# Reshaping a minibinder for kanamycin kinase, one swap at a time

The target is a kanamycin kinase from Streptosporangiaceae, possibly just one domain of it, and the binder is a 74-residue miniprotein. All structures and binding effects here come from computation, and none is an experimental measurement.

Target sequence: MSIEVTYDERLRAVPADREAYAAMVGGLKADLARLDAEGAADPSEVFRLLRRVGFGLVVLGEHGEAVSHLERALLLAGESPAARTAVRINLADAHRHAGDLGRAEPLYLEALAIAPSDMRDFALQHLAKHRIDQNRLDEAESLLRETLELREAKGDPELIASTERALAHCRRHTENPD

Starting design: MSEEEKEKEKKKKILKKLYKIAKEILKLLRENAKEIGKEKSVELQIEVVRLMMKIEDAIEDISGEIVQYSPFGK

The two are predicted to dock like this:
């Protein structure tokens, strides 16, 4: 689909078609504005939209705006470990994509520390991408090997392929350092 | 078994069925999204993604899970 994401040479989600993807995100932002105007919106519905808008804005490179929405989502996550894990990963990605690795790091580590078992692979994968951005390839590979074991147990071919691409990235740069 | 216990058990079975149906619909949409969107307008592709989002919401409402949303990162 024109509105899907692809992954660039830095393993970052980017739009396959920027204009089409921006139109999709624009529609989600309009939905959020409608819910905010209604005054009695379901907090779960607002939470889901904030995460979807925040992720979409990271993909579009609108990192400051993404952080704003994702900070709202974190407040709505309350004490749910699953919700807090999900939002912290999204927020950490926003900072990492903006180049603010210092702000990203504690968010990745906190997400991993509280991640439910069925979300551990996502917390590990995104922390590994952060380690790659830091040029800490041995640490990234260790995280990705555990990620791969978890995703193989889940049996999701697309998740497995994503982790295999990240592992290949680490091996390529280790074997051909520069 | 009381009438109240029978009603609760029937409701549990209905919710389990609805959860399984929602998961299967989402799986089919995700596996076929590329083909569904092929040669279709951007507007139709957005409606398919919105449908997937509604199914994700239903799964979360029934189960309490946090679904990894399409088109979220991997």
């Amino acid at each position: 689909m024109s509105i899907e994401v692809t992954y660039d040479e830095r393993l970052r989600a980017v739009p396959a078609d920027r204009e089409a993807y921006a139109a999709m995100v624009g529609g989600l932002k309009a939905d959020l504005a409608r819910l905010d105007a209604e005054g009695a919106a379901d907090p779960s519905e607002v939470f889901r939209l904030l995460r979807r808008v925040g992720f979409g804005l990271v993909v579009l490179g609108e990192h400051g705006e993404a952080v704003s929405h994702l900070e709202r989502a974190l407040l709505l996550a309350g004490e749910s470990p699953a919700a807090r894990t999900a939002v912290r990963i999204n927020l950490a990605d926003a900072h990492r994509h903006a180049g603010d690795l210092g702000r990203a790091e504690p968010l990745y580590l906190e997400a991993l520390a509280i991640a439910p078992s069925d979300m551990r692979d996502f917390a590990l994968q995104h922390l590994a991408k952060h380690r790659i951005d830091q040029n800490r390839l041995d640490e990234a590979e260790s995280l990705l090997r555990e990620t791969l074991e978890l995703r193989e147990a889940k049996g999701d071919p697309e998740l497995i392929a994503s982790t295999e691409r990240a592992l290949a990235h680490c091996r390529r740069h280790t074997e051909n350092p520069d | 078994m009381s009438e109240e216990e029978k009603e609760k058990e029937k409701k549990k079975k209905i919710l389990k069925k609805l959860y399984k149906i929602a998961k299967e619909i989402l799986k089919l949409l995700r596996e076929n999204a590329k083909e569904i969107g092929k040669e279709k307008s951007v507007e139709l592709q957005i409606e398919v993604v919105r449908l997937m989002m509604k199914i994700e919401d239903a799964i979360e409402d029934i189960s309490g899970e946090i679904v990894q949303y399409s088109p979220f990162g991997k």

The starting design has two helices and a tail, with the second helix making most of the contacts. Its V42, Q45, I46 and V49 lie against the target's first few residues and a nearby helix. Further along, binder R50 pairs with target D31, and binder M53 rests on target L28 and R52. The binder's acidic E56, D57, E60 and D61 face target R48 and R52. The tail then runs across the target's helices, ending with binder K74 beside target E158.

Each design makes one swap in the best design so far and is compared with it.

## Design 1: E60V

What happens when a glutamate on the second helix becomes a small hydrophobic residue?

Result: Predicted binding is sharply reduced. Binder E60 lies against target R48 and forms a salt bridge with it, while the shorter, uncharged valine only grazes that arginine. The binder also shifts, and its Q45 loses a hydrogen bond to the backbone of target S2. The missing charge pair is a likely cause, and E60 stays.

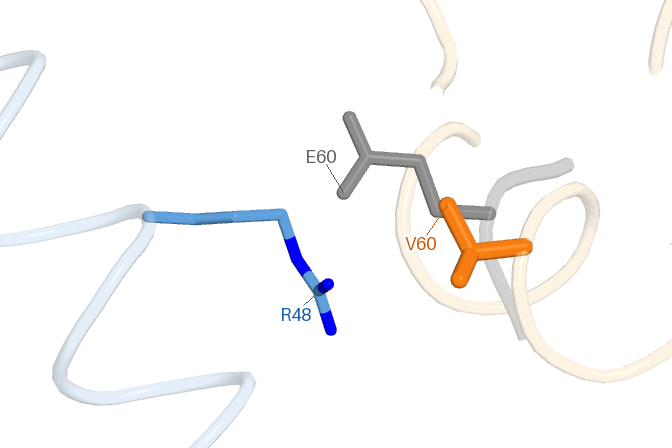
E60V near target R48, with the old side chain in gray, the new one in orange and target residues in blue. These views use one predicted model apiece and draw its polar contacts as dashes; the text follows the consensus of the predictions, so the two can differ.

## Design 2: L26M

How does methionine compare with leucine on the first helix?

Result: The swap comes out ahead in the prediction. Binder L26 has no lasting contact with the target, but M26 reaches target I3, plausibly because its unbranched side chain extends further. The binder settles into a new position where its R30 meets target S2 and forms a salt bridge with target E4, while its Q45 gives up contacts with target M1 and S2. The gain may reflect this whole rearrangement. L26M is carried forward.

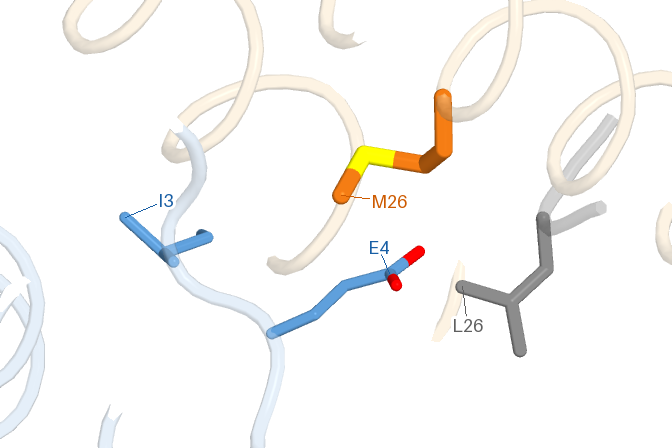
L26M with target I3 and E4, the old binder overlaid on the new pose.

## Design 3: Q68R

What does a positive charge do at this point in the tail?

Result: Predicted binding is reduced. In the best design so far, binder Q68 rests against target R52 and hydrogen-bonds to it. Arginine loses both interactions and only brushes target R51. A positive side chain is probably a poor partner for these arginines, so Q68 stays.

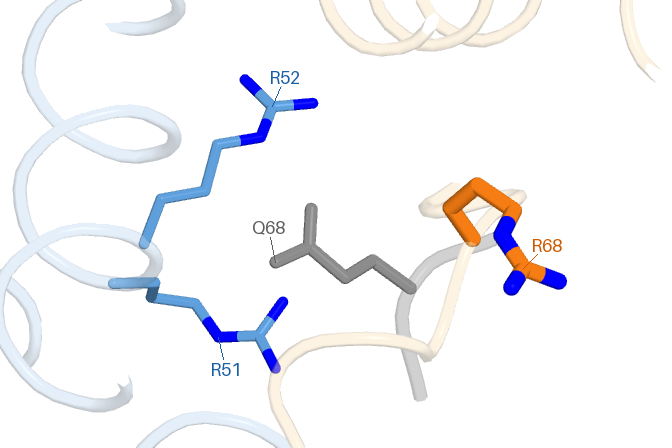
Q68R beside target R51 and R52.

## Design 4: D61L

Can leucine stand in for the aspartate at the end of the second helix?

Result: This design falls behind in the prediction. Binder D61 forms a salt bridge with target R48, whereas leucine finds no stable partner. In the tail, binder P71 gains a backbone hydrogen bond to target Y21 and binder I66 leaves target A83. As at position 60, R48 seems to favor an acid, and D61 is kept.

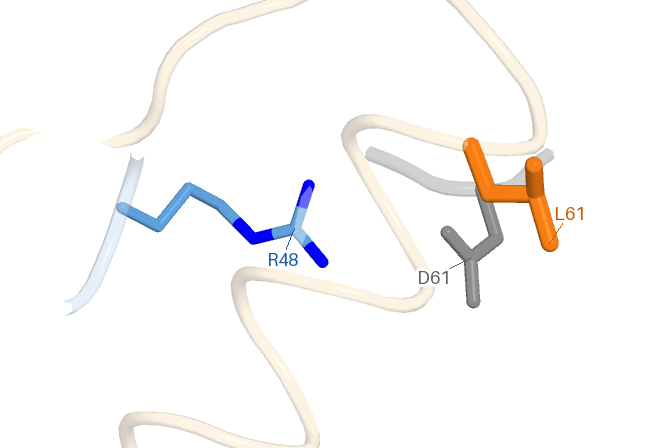
D61L next to target R48.

## Design 5: I66M

What about a more flexible hydrophobic residue in the tail?

Result: Predicted binding is essentially unchanged. Binder I66 sits on target A82 and A83. Methionine keeps these contacts and also reaches target R51 and A86, but touching more of the surface brings no clear benefit. I66 remains.

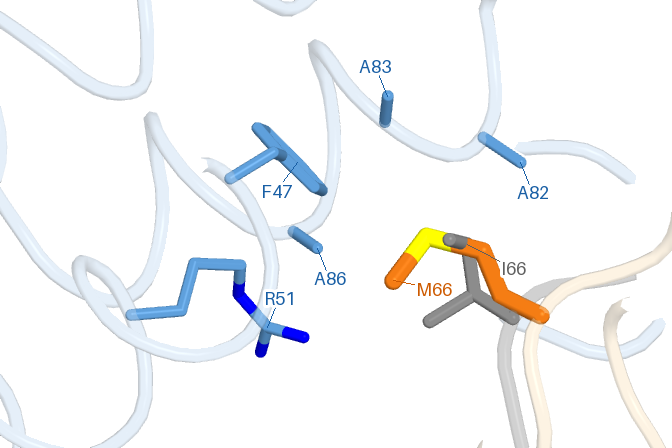
I66M among target F47, R51, A82, A83 and A86.

## Design 6: E65H

What follows from replacing a tail glutamate that sits near a target aspartate?

Result: The prediction puts histidine behind. Binder E65 lies close to the similarly charged target D118, and H65 removes that pairing while hardly touching the aspartate. Binder P71 gains contact with target R51 and R52, and binder I66 loses target A83. Relieving a repulsion might be expected to help, and the contacts do not clearly explain why it fails to. E65 stays.

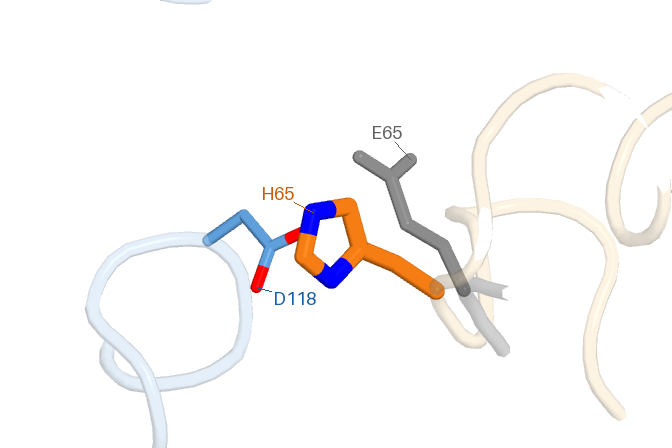
E65H near target D118.

## Design 7: P71T

How does the tail respond when its proline becomes threonine?

Result: Predicted binding is improved. Binder P71 rests on target F55. T71 instead lies against target R51 and R52, hydrogen-bonds to R51 and makes a backbone hydrogen bond to target N90. Threonine brings a hydroxyl group and frees the backbone from proline's ring, which may let the tail fit this polar surface more closely. The best design so far now carries L26M+P71T.

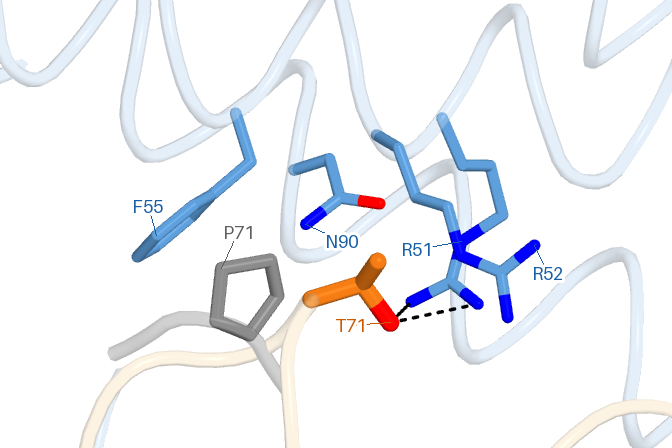
P71T with target R51, R52, F55 and N90.

## Design 8: D57Q

Can a neutral amide do the job of an aspartate on the second helix?

Result: Glutamine comes out behind in the prediction. Binder D57 forms salt bridges with both target R48 and R52, while Q57 touches target S44 instead. Its neighbors change too: binder E56 loses its salt bridge to target R52, and binder M53 loses its backbone hydrogen bond to the same arginine. D57 appears to organize this part of the interface, and it is retained.

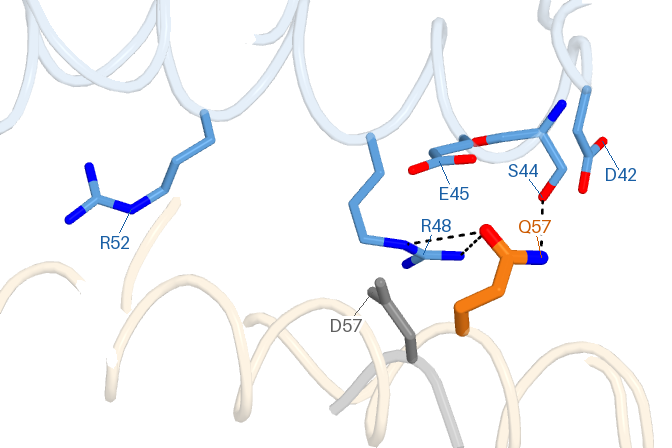
D57Q with target D42, S44, E45, R48 and R52.

## Design 9: Q68R

How does arginine at position 68 fare with T71 in place?

Result: Once again, predicted binding is reduced. Here binder Q68 has no consistent target contact, while R68 forms a salt bridge with target D118 and leans on target F122. These new contacts do not account for the decline, and the local explanation from design 3 cannot be the whole story. One possibility is that added positive charge is unwelcome near this arginine-rich face. Q68 stays.

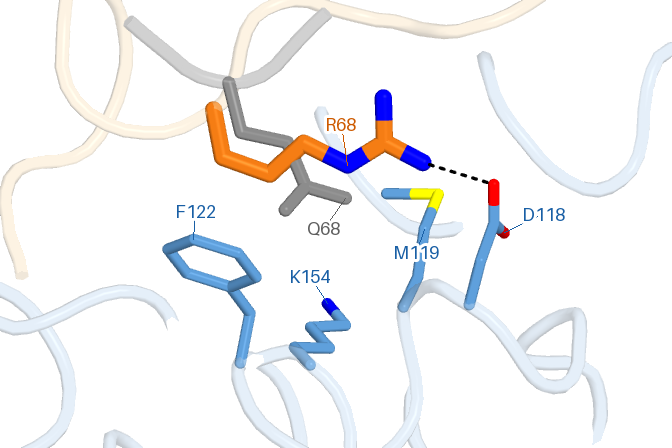
Q68R with target D118, M119, F122 and K154.

## Design 10: R50Y

What if an aromatic residue replaces the arginine facing target D31?

Result: The prediction is about level. Binder R50 forms a salt bridge with target D31. Tyrosine hydrogen-bonds to that aspartate and packs against both it and target L28, which may make up for the lost charge pair. With no clear gain, R50 is kept.

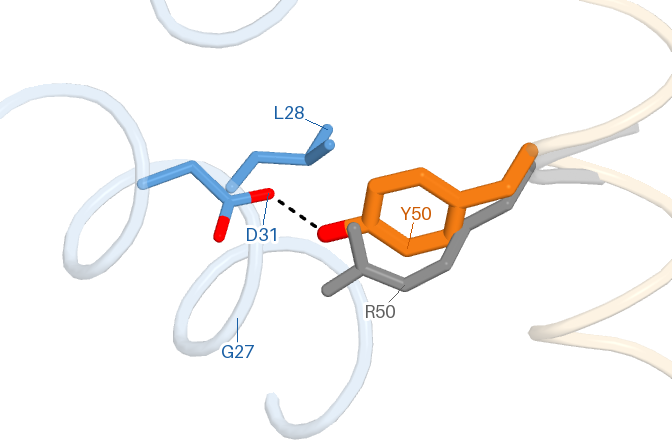
R50Y beside target G27, L28 and D31.

## Design 11: E60T

How does a small polar residue do at position 60?

Result: Predicted binding drops steeply. The salt bridge from binder E60 to target R48 disappears, and threonine makes no lasting contact in its place. Hydrogen bonds from binder Q45 to target M1 and from binder M53 to target R52 go as well. Valine and threonine are both short, branched and neutral, suggesting that this position needs glutamate's charge, its reach or both. E60 stays.

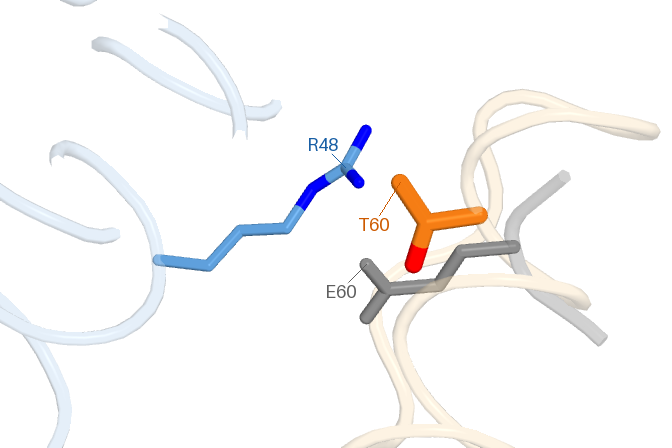
E60T near target R48.

## Design 12: K38A

What happens when a lysine on the second helix is trimmed to alanine?

Result: Predicted binding holds about steady. Binder K38 touches target M1, and so does alanine. The lysine's length and charge seem to contribute little, though nothing is gained by removing them, so K38 remains.

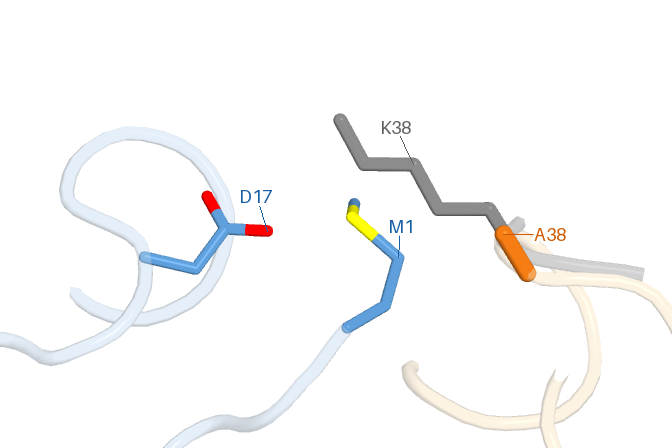
K38A with target M1 and D17.

## Design 13: M26L

What does restoring leucine at position 26 do, now that the tail has changed?

Result: The reversal comes out behind in the prediction. Leucine loses the contact that binder M26 makes with target I3, and binder R30 lets go of target S2 and E4. Binder Q45 returns to its earlier contacts with target M1 and S2. This mirrors design 2 and supports a role for methionine with either tail. M26 is kept.

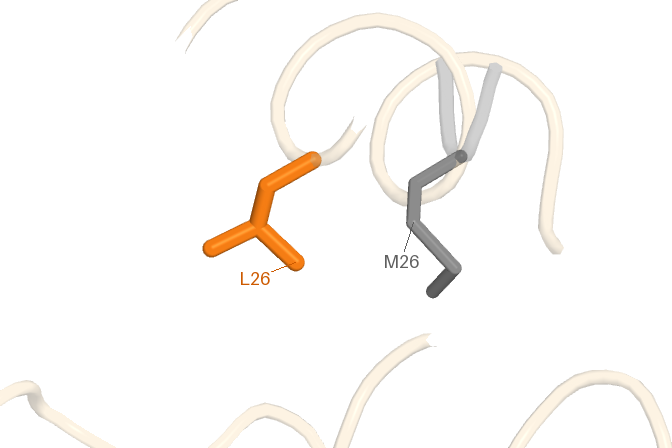
M26L, with the old binder overlaid on the new pose and no target residue near enough to draw.

## Design 14: K38F

How does a bulky ring do at position 38?

Result: There is no real change in predicted binding. Binder F38 touches target M1, just as lysine and alanine do. The position appears tolerant of very different sizes and chemistries, and K38 stays.

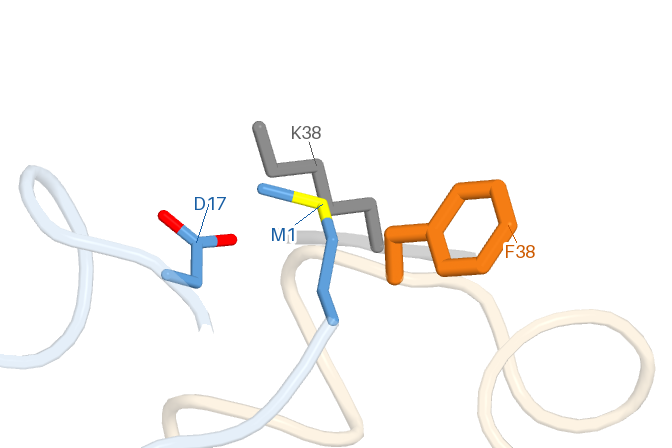
K38F with target M1 and D17.

## Design 15: K74R

Does it matter which basic residue ends the binder?

Result: The two come out roughly even in the prediction. Binder K74 forms a salt bridge with target E158 and backbone hydrogen bonds with target Y7, Q125, R151 and S162. Arginine preserves all of these and adds packing against target E158 and L159. The shared charge and backbone probably explain the tie, and K74 remains.

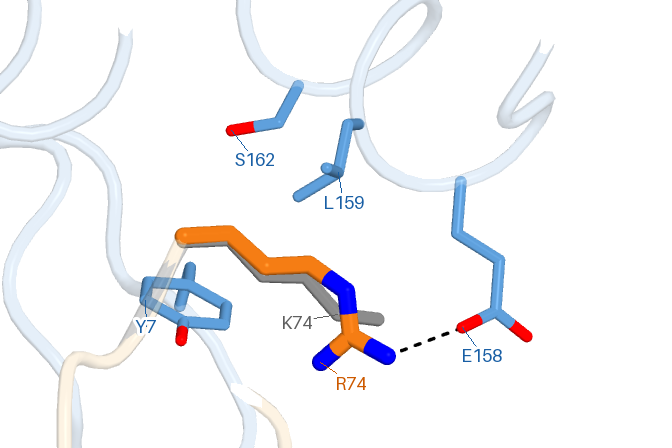
K74R among target Y7, E158, L159 and S162.

## Design 16: I66L

What comes of exchanging the tail's isoleucine for its isomer, leucine?

Result: This design lands far behind in the prediction. Locally little changes: binder I66 touches target A82, and leucine touches both A82 and A83. Far away, however, binder M26 loses target I3 and binder R30 loses target S2 and E4. Those losses may contribute, but the local contacts do not explain why leucine costs so much when methionine was tolerated earlier. I66 stays.

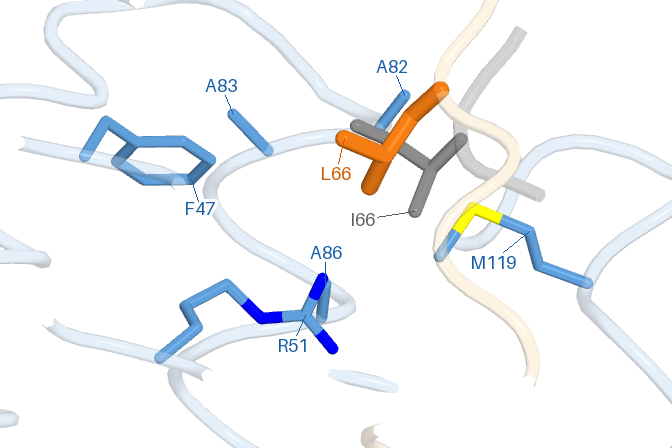
I66L with target F47, R51, A82, A83, A86 and M119.

## Design 17: V49M

What does a longer hydrophobic side chain do at position 49 on the second helix?

Result: Predicted binding is much the same. Binder V49 rests on target I3, and methionine does likewise without finding another partner. Valine seems large enough for the job and is retained.

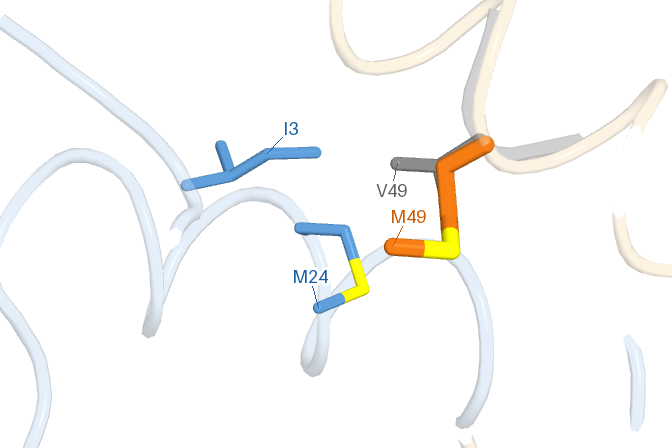
V49M beside target I3 and M24.

## The best design

The best design overall carries L26M+P71T. It comes out far ahead of the starting design in the prediction, and its interface is modelled with confidence.

Final sequence: MSEEEKEKEKKKKILKKLYKIAKEIMKLLRENAKEIGKEKSVELQIEVVRLMMKIEDAIEDISGEIVQYSTFGK

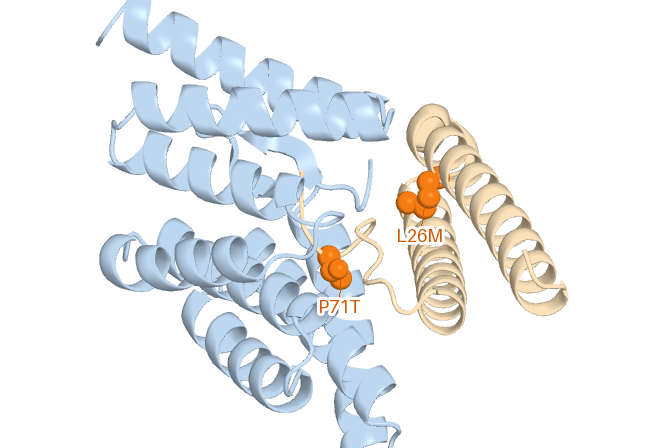
The whole final complex, with the target in pale blue, the binder in pale orange and the side chains that differ from the start as orange spheres.

## What this target wants from a binder

The predictions favor acidic side chains facing target R48 and R52. Binder D57, E60 and D61 each outperform the neutral replacements tried, with the largest penalties at position 60. Binder E56 joins this cluster but is not tested on its own.

At the target's N-terminus, they favor hydrophobic packing around I3, supplied by binder M26, I46 and V49. Methionine beats leucine at position 26, and comes with a salt bridge from binder R30 to target E4.

In the tail, they favor threonine over proline at position 71, with hydrogen bonds to target R51 and N90. Binder F72 sits among target A86, I89, M119 and F122, though it too is untested, and either lysine or arginine at position 74 pairs with target E158. There is also latitude at binder position 38, for methionine at 49 and for tyrosine at 50.

The swaps to avoid, by these predictions, are those that neutralize the acids facing target R48, along with histidine at binder position 65, leucine at 66 and arginine at 68. Those tail swaps show that removing a repulsion or adding a contact does not by itself improve predicted binding.